The surface this binder covers lies on a phosphohistidine phosphatase from Halomonadaceae. It takes in a stretch of helix, the end of another helix, and a loop leading into a strand, and it mixes nonpolar side chains, charged groups and exposed backbone. The binder is a helical minibinder of 71 residues. All structures and effects described here come from computation, and none has been measured in an experiment.

The target sequence is: MSDRVMIMRHGKAKPGQPDADRELSERGCHDASRMGAWLAASLDEEWRRPLRVVASPFRRAQQTAILVAEPLGLTVETLELITPDDPVEPVIEWLLKHAAGTPWLLVSHMPLVGELTTRLVEGGRGQGMHFPTAAIASLEADVWAAGCARLSGFHTPADIS

The starting binder is: MDFDELIADLPPDRRREARAFRRNIAELLQRYMPAYGDTPEGRAEIARIARGIDRAFRRKFLGIDDDEAAQ

Structure prediction before any mutation:
């Protein structure tokens, strides 16, 4: 049976400084909550029950993850490897080690979420796909390596309305 | 069946993609081998990764979904 990982871009954030402390806007909070409710309603129990959530330490990612995790009854763990400027390869290595038999939701940033998704699905080092804020890519794979995943869904707040 | 025979029926551009896929995976395994190859647990992990790679390759290039294939 294939493993599953979901990759999410944080919700819309307000301007501010320092960048790591920028908080979600009201729309960003609303979108994150809607995506969380949608996951709670739409995920098969096979994937929902063992699901774990990790987020970038940046405040907007932490806030997004908390809002998404709330209707799922999950706690949020922190992953230092998925901040905005982090490279893709260490994240793939983390998935290879930790996502076998465990479904994860990763809450992170552009450009990383786009580059990671494209690398896992297509294998090349080309331009990453675009993620609107709060968008979730759903991936399935037998092994978390470049080119070994397939994109099984892509949902934005607008799509689930 | 050797790799060249396995991909022989693919169009030339797909054969190039299949060879690139294999090279990327070889680089992955080479990076991971030192950490895993020295213990029974590590060898089991390498075997799991190799099986996953085989299933991914078959799905991507040979059109085989093992979940749907007759056994």
């Amino acid at each position: 049976m294939s493993d599953r990982v979901m990759i999410m871009r944080h919700g819309k954030a307000k301007p501010g400084q320092p960048d790591a402390d920028r908080e979600l806007s009201e729309r960003g909070c609303h979108d994150a909550s809607r995506m969380g409710a949608w996951l709670a309603a739409s995920l098969d129990e096979e994937w929902r029950r063992p699901l774990r959530v990790v987020a970038s330490p940046f405040r907007r990612a932490q806030q997004t993850a908390i809002l998404v995790a709330e209707p799922l009854g999950l706690t949020v763990e922190t992953l230092e490897l998925i901040t905005p400027d982090d490279p893709v390869e260490p994240v793939i290595e983390w998935l290879l080690k930790h996502a076998a038999g465990t479904p994860w939701l990763l809450v992170s940033h552009m450009p990383l979420v786009g580059e990671l998704t494209t690398r896992l699905v297509e294998g090349g080092r080309g331009q990453g796909m675009h993620f609107p804020t709060a968008a979730i890519a759903s991936l399935e794979a037998d092994v978390w390596a470049a080119g070994c995943a397939r994109l099984s869904g892509f949902h934005t707040p607008a799509d689930i309305s | 069946m050797d790799f060249d025979e396995l991909i022989a029926d693919l169009p030339p551009d797909r054969r190039r993609e299949a060879r690139a896929f294999r090279r990327n995976i070889a680089e992955l395994l080479q990076r991971y081998m030192p950490a895993y190859g020295d213990t029974p647990e590590g060898r089991a992990e390498i075997a799991r990764i190799a099986r996953g790679i085989d299933r991914a390759f078959r799905r991507k290039f040979l059109g085989i979904d093992d979940d749907e294939a007759a056994q």

At the start, the binder's second helix sets F21 against the target's C148, R31 against its E93, and Y32 against its E93 and L96. The third helix runs from R48 and I49, at the target's L96, to R55, A56, R59 and K60, around the target's D142-to-R150 segment. Mutations always refer to the binder, and each mutant is built on and compared with the running best, initially the starting design.

What does L28A+Y32H+R48K do? This mutant is expected to be a much weaker binder. Beforehand, L28 grazes the target's L96 and A145, Y32 rests on E93 and L96, and R48 hydrogen-bonds to the L96 backbone while lying against A100. The mutant has no reliable placement on the target. Changing several neighbours of L96 at once may be too much, but the mutations cannot be judged separately.

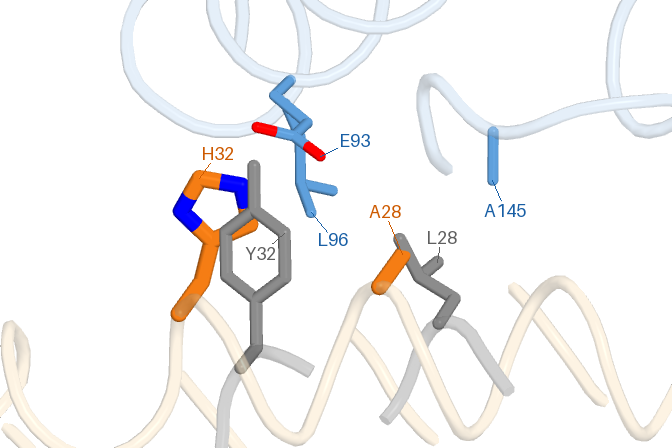
Y32H and L28A near the target's E93, L96 and A145, with old side chains in gray, new ones in orange and target residues in blue. Here and below, any dashes link polar atoms that lie close in one sampled model; some don't hold up in repeat predictions, and the text doesn't count them.

How does R59N+K60H fare? A far weaker binder is expected. R59 forms a salt bridge with the target's D142 and lies against R150 despite their like charges, while K60 hydrogen-bonds to the backbone of the target's V121 and G147. Asparagine and histidine are shorter and largely uncharged, so they probably cannot stand in, and the model finds no dependable binding position.

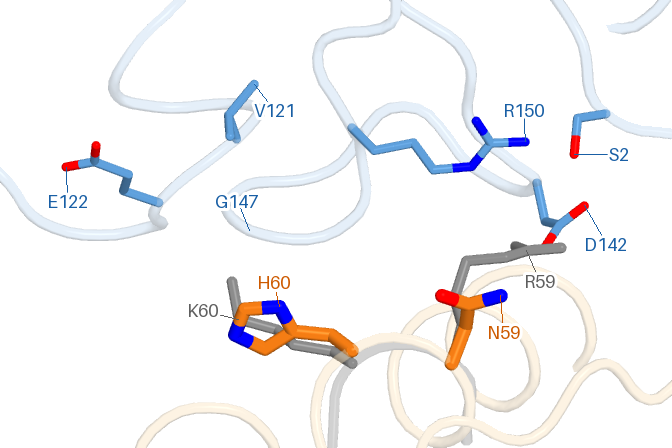
R59N and K60H, overlaid on the earlier design's pose, near the target's V121, D142, G147 and R150.

And I49L+R59Q? It too is expected to bind much more weakly, and its docking is uncertain. Leucine keeps the nonpolar character of I49, which sits against the target's L96, but branches differently. Glutamine lacks the charge with which R59 pairs with the target's D142. Either change could be responsible.

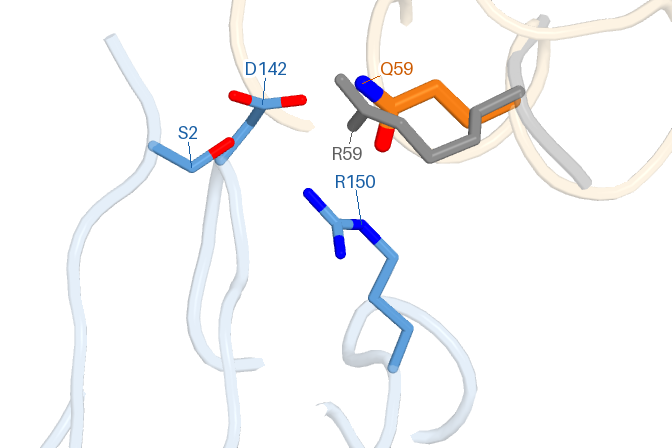
R59Q, overlaid on the earlier design's pose, near the target's D142 and R150.

What comes of E45Q+A56L+K60A? The expectation is a much weaker binder, with no settled position on the target. E45 only brushes the target's L96, but A56 fits against its C148 and K60 reaches its V121 and G147 backbone. Leucine may crowd the spot that a methyl group fills, and an alanine side chain cannot make lysine's hydrogen bonds.

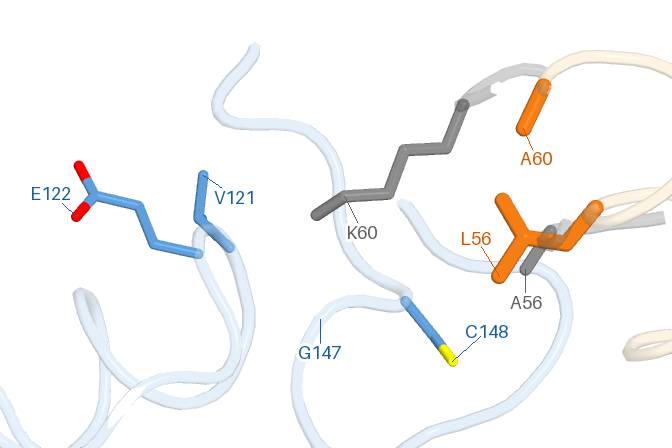
A56L and K60A near the target's V121, G147 and C148.

What happens with L28W+A56I? This mutant is expected to be a far weaker binder. L28 lightly touches the target's L96 and A145, and A56 sits against C148. Both replacements add bulk, which could hold the helices away from the surface. The mutant cannot be placed with confidence, so crowding remains an inference, and the starting design is still the running best.

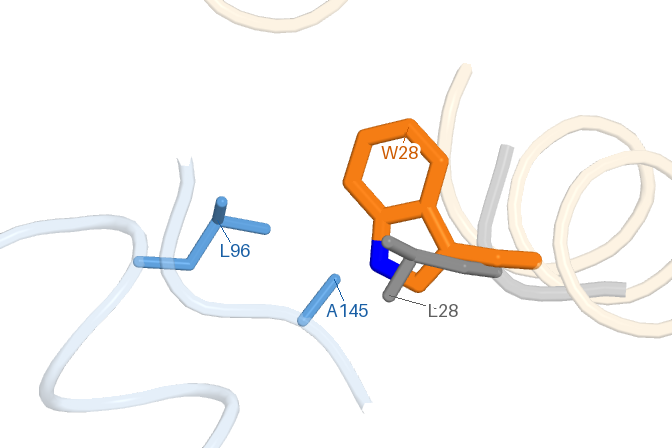
L28W, overlaid on the earlier design's pose, near the target's L96 and A145.

How about L28G+R48Y? Much weaker binding is expected, and no trustworthy complex emerges. Glycine removes the side chain that skims the target's L96 and A145, and it tends to destabilize helices. Tyrosine puts a rigid ring in place of the flexible arginine that reaches the L96 backbone and A100 of the target. Both are plausible liabilities.

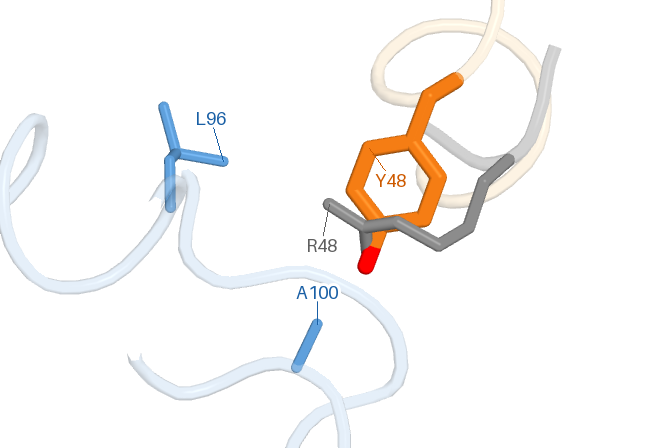
R48Y near the target's L96 and A100.

Where does N24D+R55K lead? It is expected to be a stronger binder, and it becomes the running best. N24 just touches the target's G123, and D24 is similarly marginal at G124. K55 still lies against the target's D142, though without R55's salt bridge. Elsewhere, the binder's E27 gains a salt bridge to the target's R125. That new pairing may contribute, but neither mutation can be credited alone.

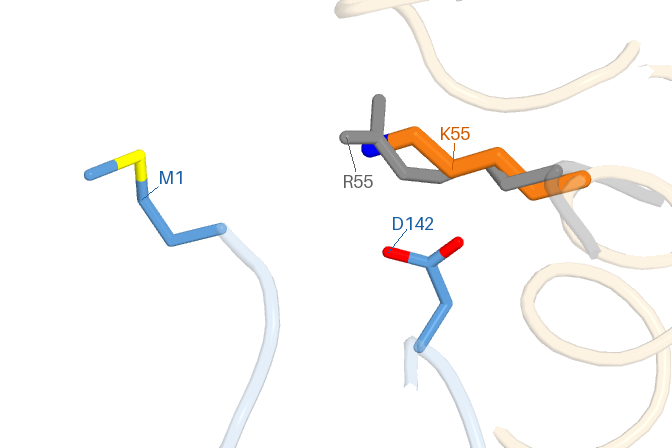
R55K near the target's M1 and D142.

What follows from R48S+K55T? This mutant is expected to be a much weaker binder than the new running best. R48 hydrogen-bonds to the target's L96 backbone, and K55 leans on its D142. Serine and threonine are probably too short to span those gaps, and both suit helices less well. The modelled binder no longer holds a definite position.

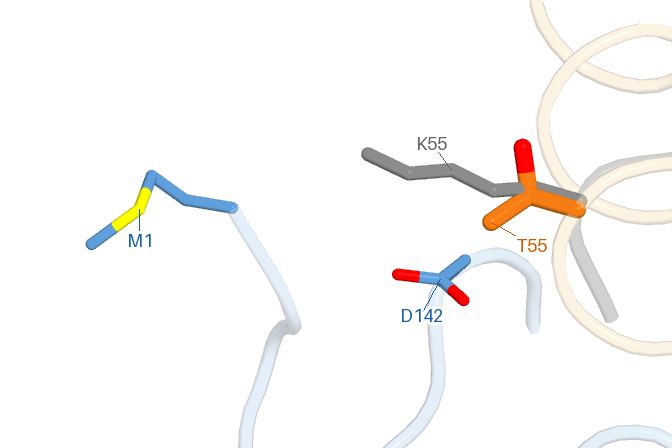
K55T, overlaid on the earlier design's pose, near the target's M1 and D142.

What does K60E do by itself? It is expected to give a far weaker binder, with no credible docking. Lysine donates hydrogen bonds to the backbone of the target's V121 and G147. Glutamate cannot donate to backbone carbonyls, and it brings a negative charge near the target's E122. As a lone mutation, this is direct evidence that position 60 matters, probably as a positively charged donor.

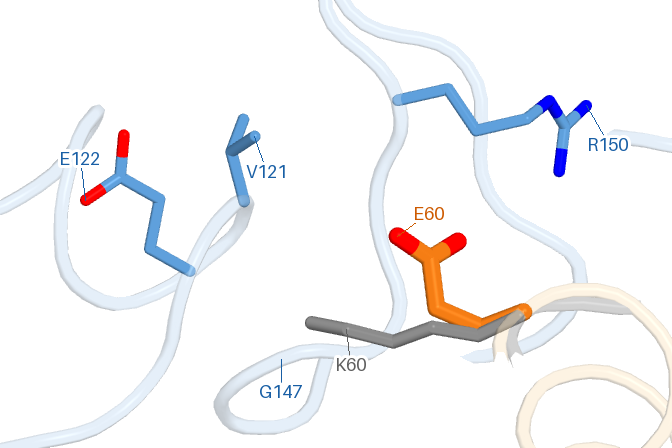
K60E, overlaid on the earlier design's pose, near the target's V121, E122 and G147.

How does Y36F+K60R compare? A weaker binder is expected. Neither Y36 nor F36 has a lasting contact with the target. R60 keeps the hydrogen bond to the target's G147 backbone and exchanges that of V121 for E122, while the salt bridge from the binder's E27 to the target's R125 disappears. The contacts do not show which mutation causes the decline.

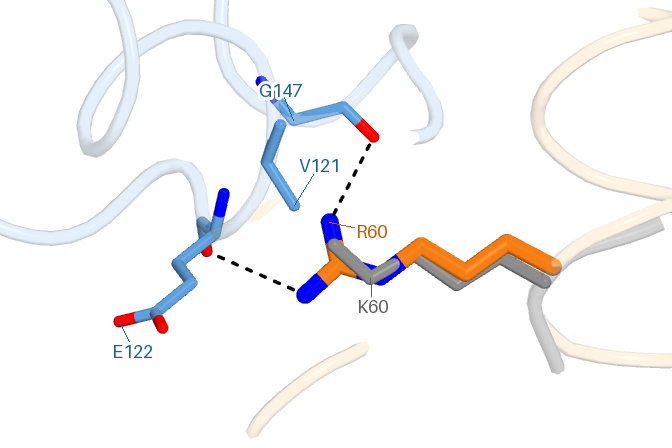
K60R near the target's V121, E122 and G147.

What is the effect of I25M+Y36M+R59M? The mutant is expected to be a much weaker binder and cannot be reliably positioned. I25 is in slight contact with the target's A145, A146 and C148, and Y36 has no stable partner. Methionine at 59 retains much of arginine's length but cannot pair with the target's D142. This suggests that length alone is not enough there, though the accompanying mutations cloud the picture.

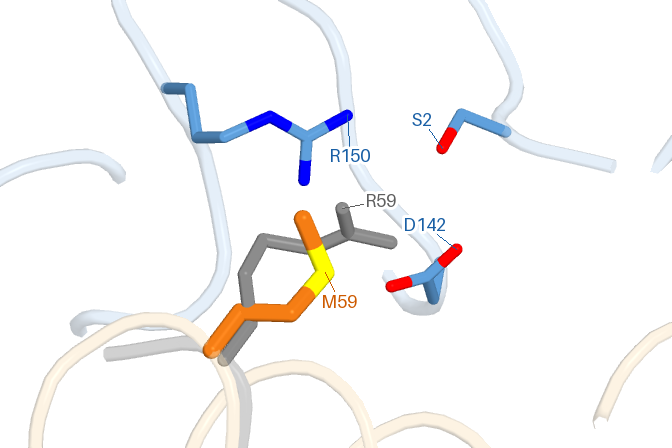
R59M, overlaid on the earlier design's pose, near the target's D142 and R150.

What about L28V+E45D? Far weaker binding is expected. In the running best, L28 rests on the target's A145 and E45 grazes its L96. Both shorter replacements lose steady contact, and a new hydrogen bond from the binder's D67 to the target's S2 does not make up for it. Valine and aspartate are also poorer helix formers, which may add to the cost.

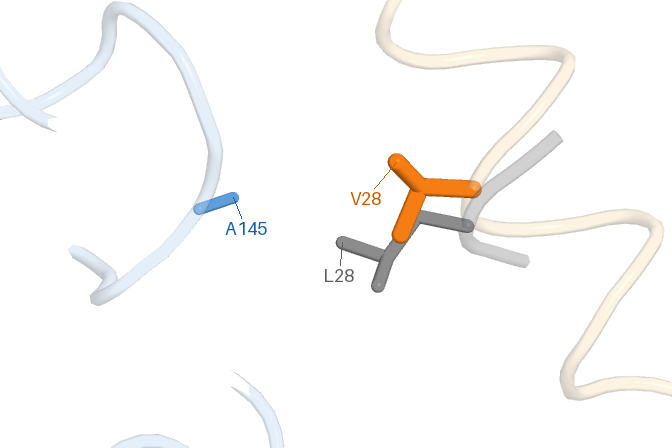
L28V near the target's A145.

How does I53A turn out? It is expected to be a stronger binder and takes over as the running best. Isoleucine and alanine both make only glancing contact with the target's V143, and the salt bridge between the binder's E27 and the target's R125 is lost, so the contacts do not explain the gain. Alanine may favor the helix or let it settle better. The lost bridge is evidently dispensable.

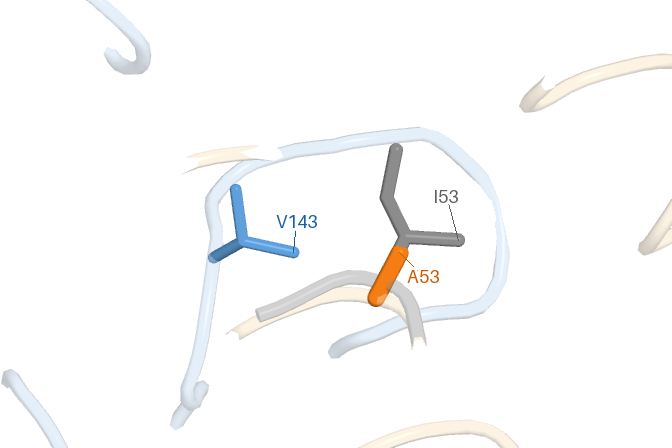
I53A near the target's V143.

What does M33E+E45M+K60R bring? A stronger binder is expected, and all of these mutations are carried forward. Position 33 has no regular target contact before or after. Position 45 shifts its light touch from the target's L96 to K97. R60 hydrogen-bonds to the backbone of the target's E122 and G147, where lysine used V121 and G147, and also lies against E122.

Nearby, the binder's Y32 gains contact with the target's E93, and Y36 now hydrogen-bonds to E93 and K97. K60R also appeared in a mutant expected to be weaker, so its value may depend on its companions, and it cannot take the credit alone.

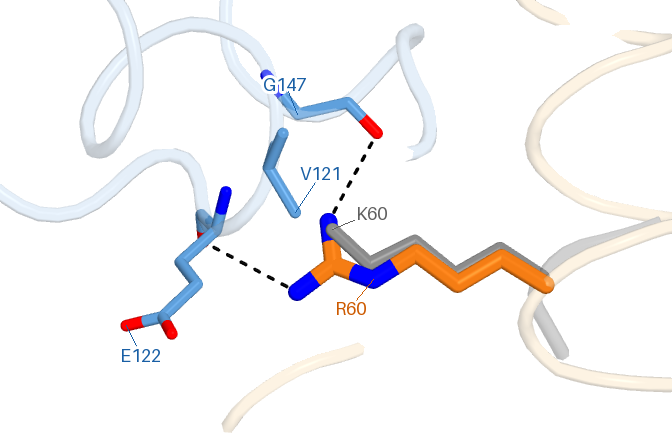
K60R near the target's V121, E122 and G147.

What happens with F21I+K55D+R59G? This mutant is expected to be a much weaker binder, and its placement is unresolved. F21 covers the target's G147 and C148, K55 lies against D142, and R59 pairs with D142 while resting on R150. The mutations remove the ring, put a negative charge beside the target's aspartate and delete the arginine side chain. Any of these could hurt.

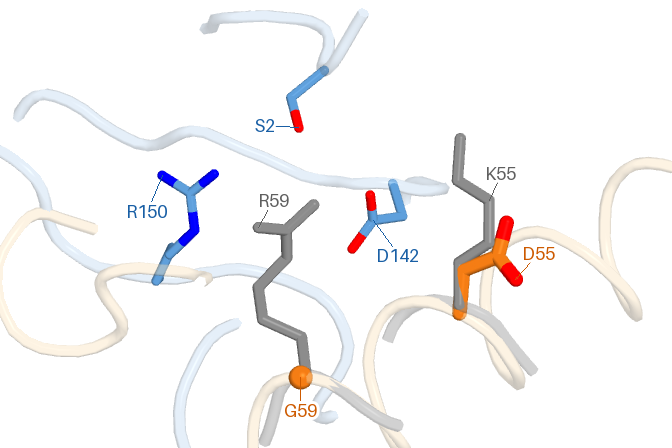
R59G and K55D, overlaid on the earlier design's pose, near the target's D142 and R150.

What does E27A do? It is expected to bind about as well as the running best, and it is not kept. By now E27 has no persistent contact with the target, and alanine has none either. A hydrogen bond appears between the binder's D67 and the backbone of the target's M1, without evident benefit.

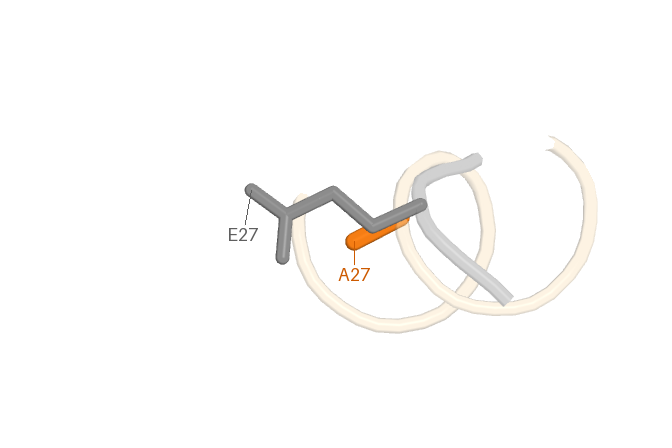
E27A, with no target residue close enough to be drawn.

How does I49R+K55M fare? The expected result is a far weaker binder with no convincing bound arrangement. I49 offers a nonpolar surface to the target's L96, whereas arginine brings a charge to that leucine and near the target's K97. Methionine removes the positive charge that K55 holds beside the target's D142. Both look like chemical mismatches, though their shares are unknown.

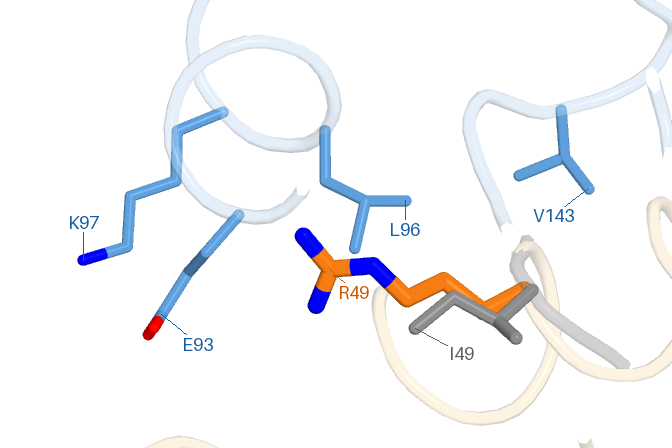
I49R, overlaid on the earlier design's pose, near the target's E93, L96, K97 and V143.

And G52Y? It is expected to be a much weaker binder. G52 only just meets the target's D142 and V143, and the tyrosine mutant has no reliable fit. The likely reason is that the helix passes so close to this loop that a ring has no room. A faint contact need not mean there is space to fill.

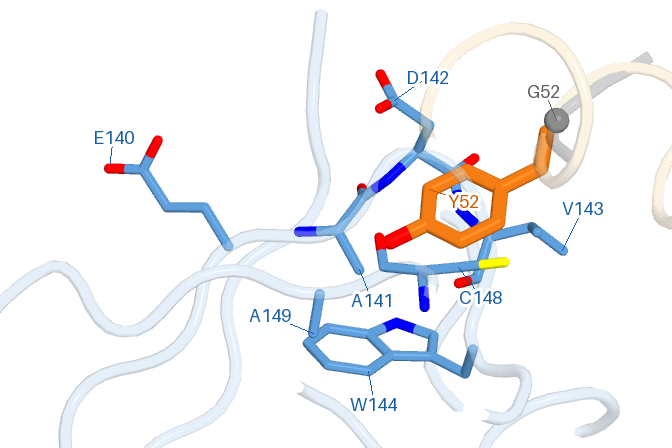
G52Y, overlaid on the earlier design's pose, near the target's D142, V143, W144 and C148.

What comes of Y32V+A50I? This mutant is expected to be a stronger binder and becomes the running best. Y32 lies against the target's E93 and L96, while valine merely brushes L96, and position 50 has no steady target contact in either form.

The gains appear elsewhere in the binder: M45 settles against the target's K97, R60 against its G147, and R59 exchanges its D142 salt bridge for a hydrogen bond to the target's C148 backbone. The helices may be seating slightly differently, through either mutation or both.

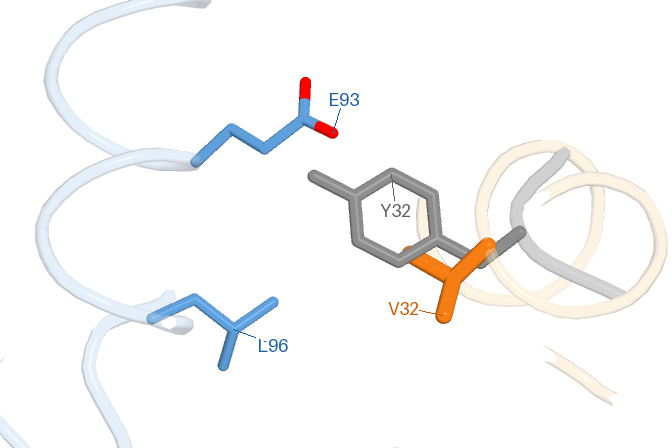
Y32V near the target's E93 and L96.

The best design overall carries N24D+Y32V+M33E+E45M+A50I+I53A+R55K+K60R. It is expected to be a far stronger binder than the starting design, and its interface is predicted with confidence.

Its sequence is: MDFDELIADLPPDRRREARAFRRDIAELLQRVEPAYGDTPEGRAMIARIIRGADKAFRRRFLGIDDDEAAQ

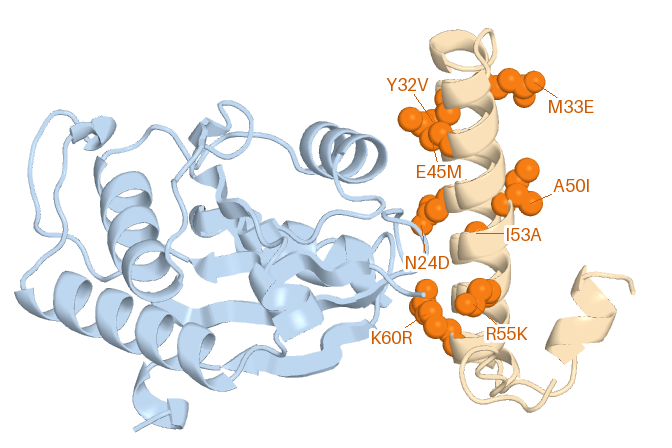
The whole final complex, with the target in pale blue, the binder in pale orange and side chains that differ from the start as orange spheres.

What, then, does this target want from a binder? Along the target's helix, the predictions favor nonpolar side chains with polar ones around them. The binder's M45 covers the target's L96 and K97, and I49 covers L96 and V143. R48 reaches the L96 backbone and A100, while Y36 hydrogen-bonds to E93 and rests on K97.

Around the target's loop, they favor a close fit flanked by long, positive side chains. The binder's F21 lies over G147 and C148, and little G52 and A56 let the third helix approach. K55 forms a salt bridge with the target's D142 in the final model, and R59 bonds to the C148 backbone while lying against R150. Position 60 appears to need lysine or arginine to donate hydrogen bonds to the backbone at G147 and at V121 or E122. Some like-charge pairs are tolerated: the binder's R59 is near the target's R150, and its D67 near the target's D142.

The clearest things to avoid, each shown by a lone mutation, are a negative charge at 60 and a bulky ring at 52, while alanine is favored over isoleucine at 53. Mutants that enlarge A56, replace L28, R48, I49 or R59, or remove the positive charge at 55 are all expected to be much weaker binders, though each carries other mutations too. The predictions favor keeping those residues and exploring the margins of the interface, where modest changes may improve how the helices sit.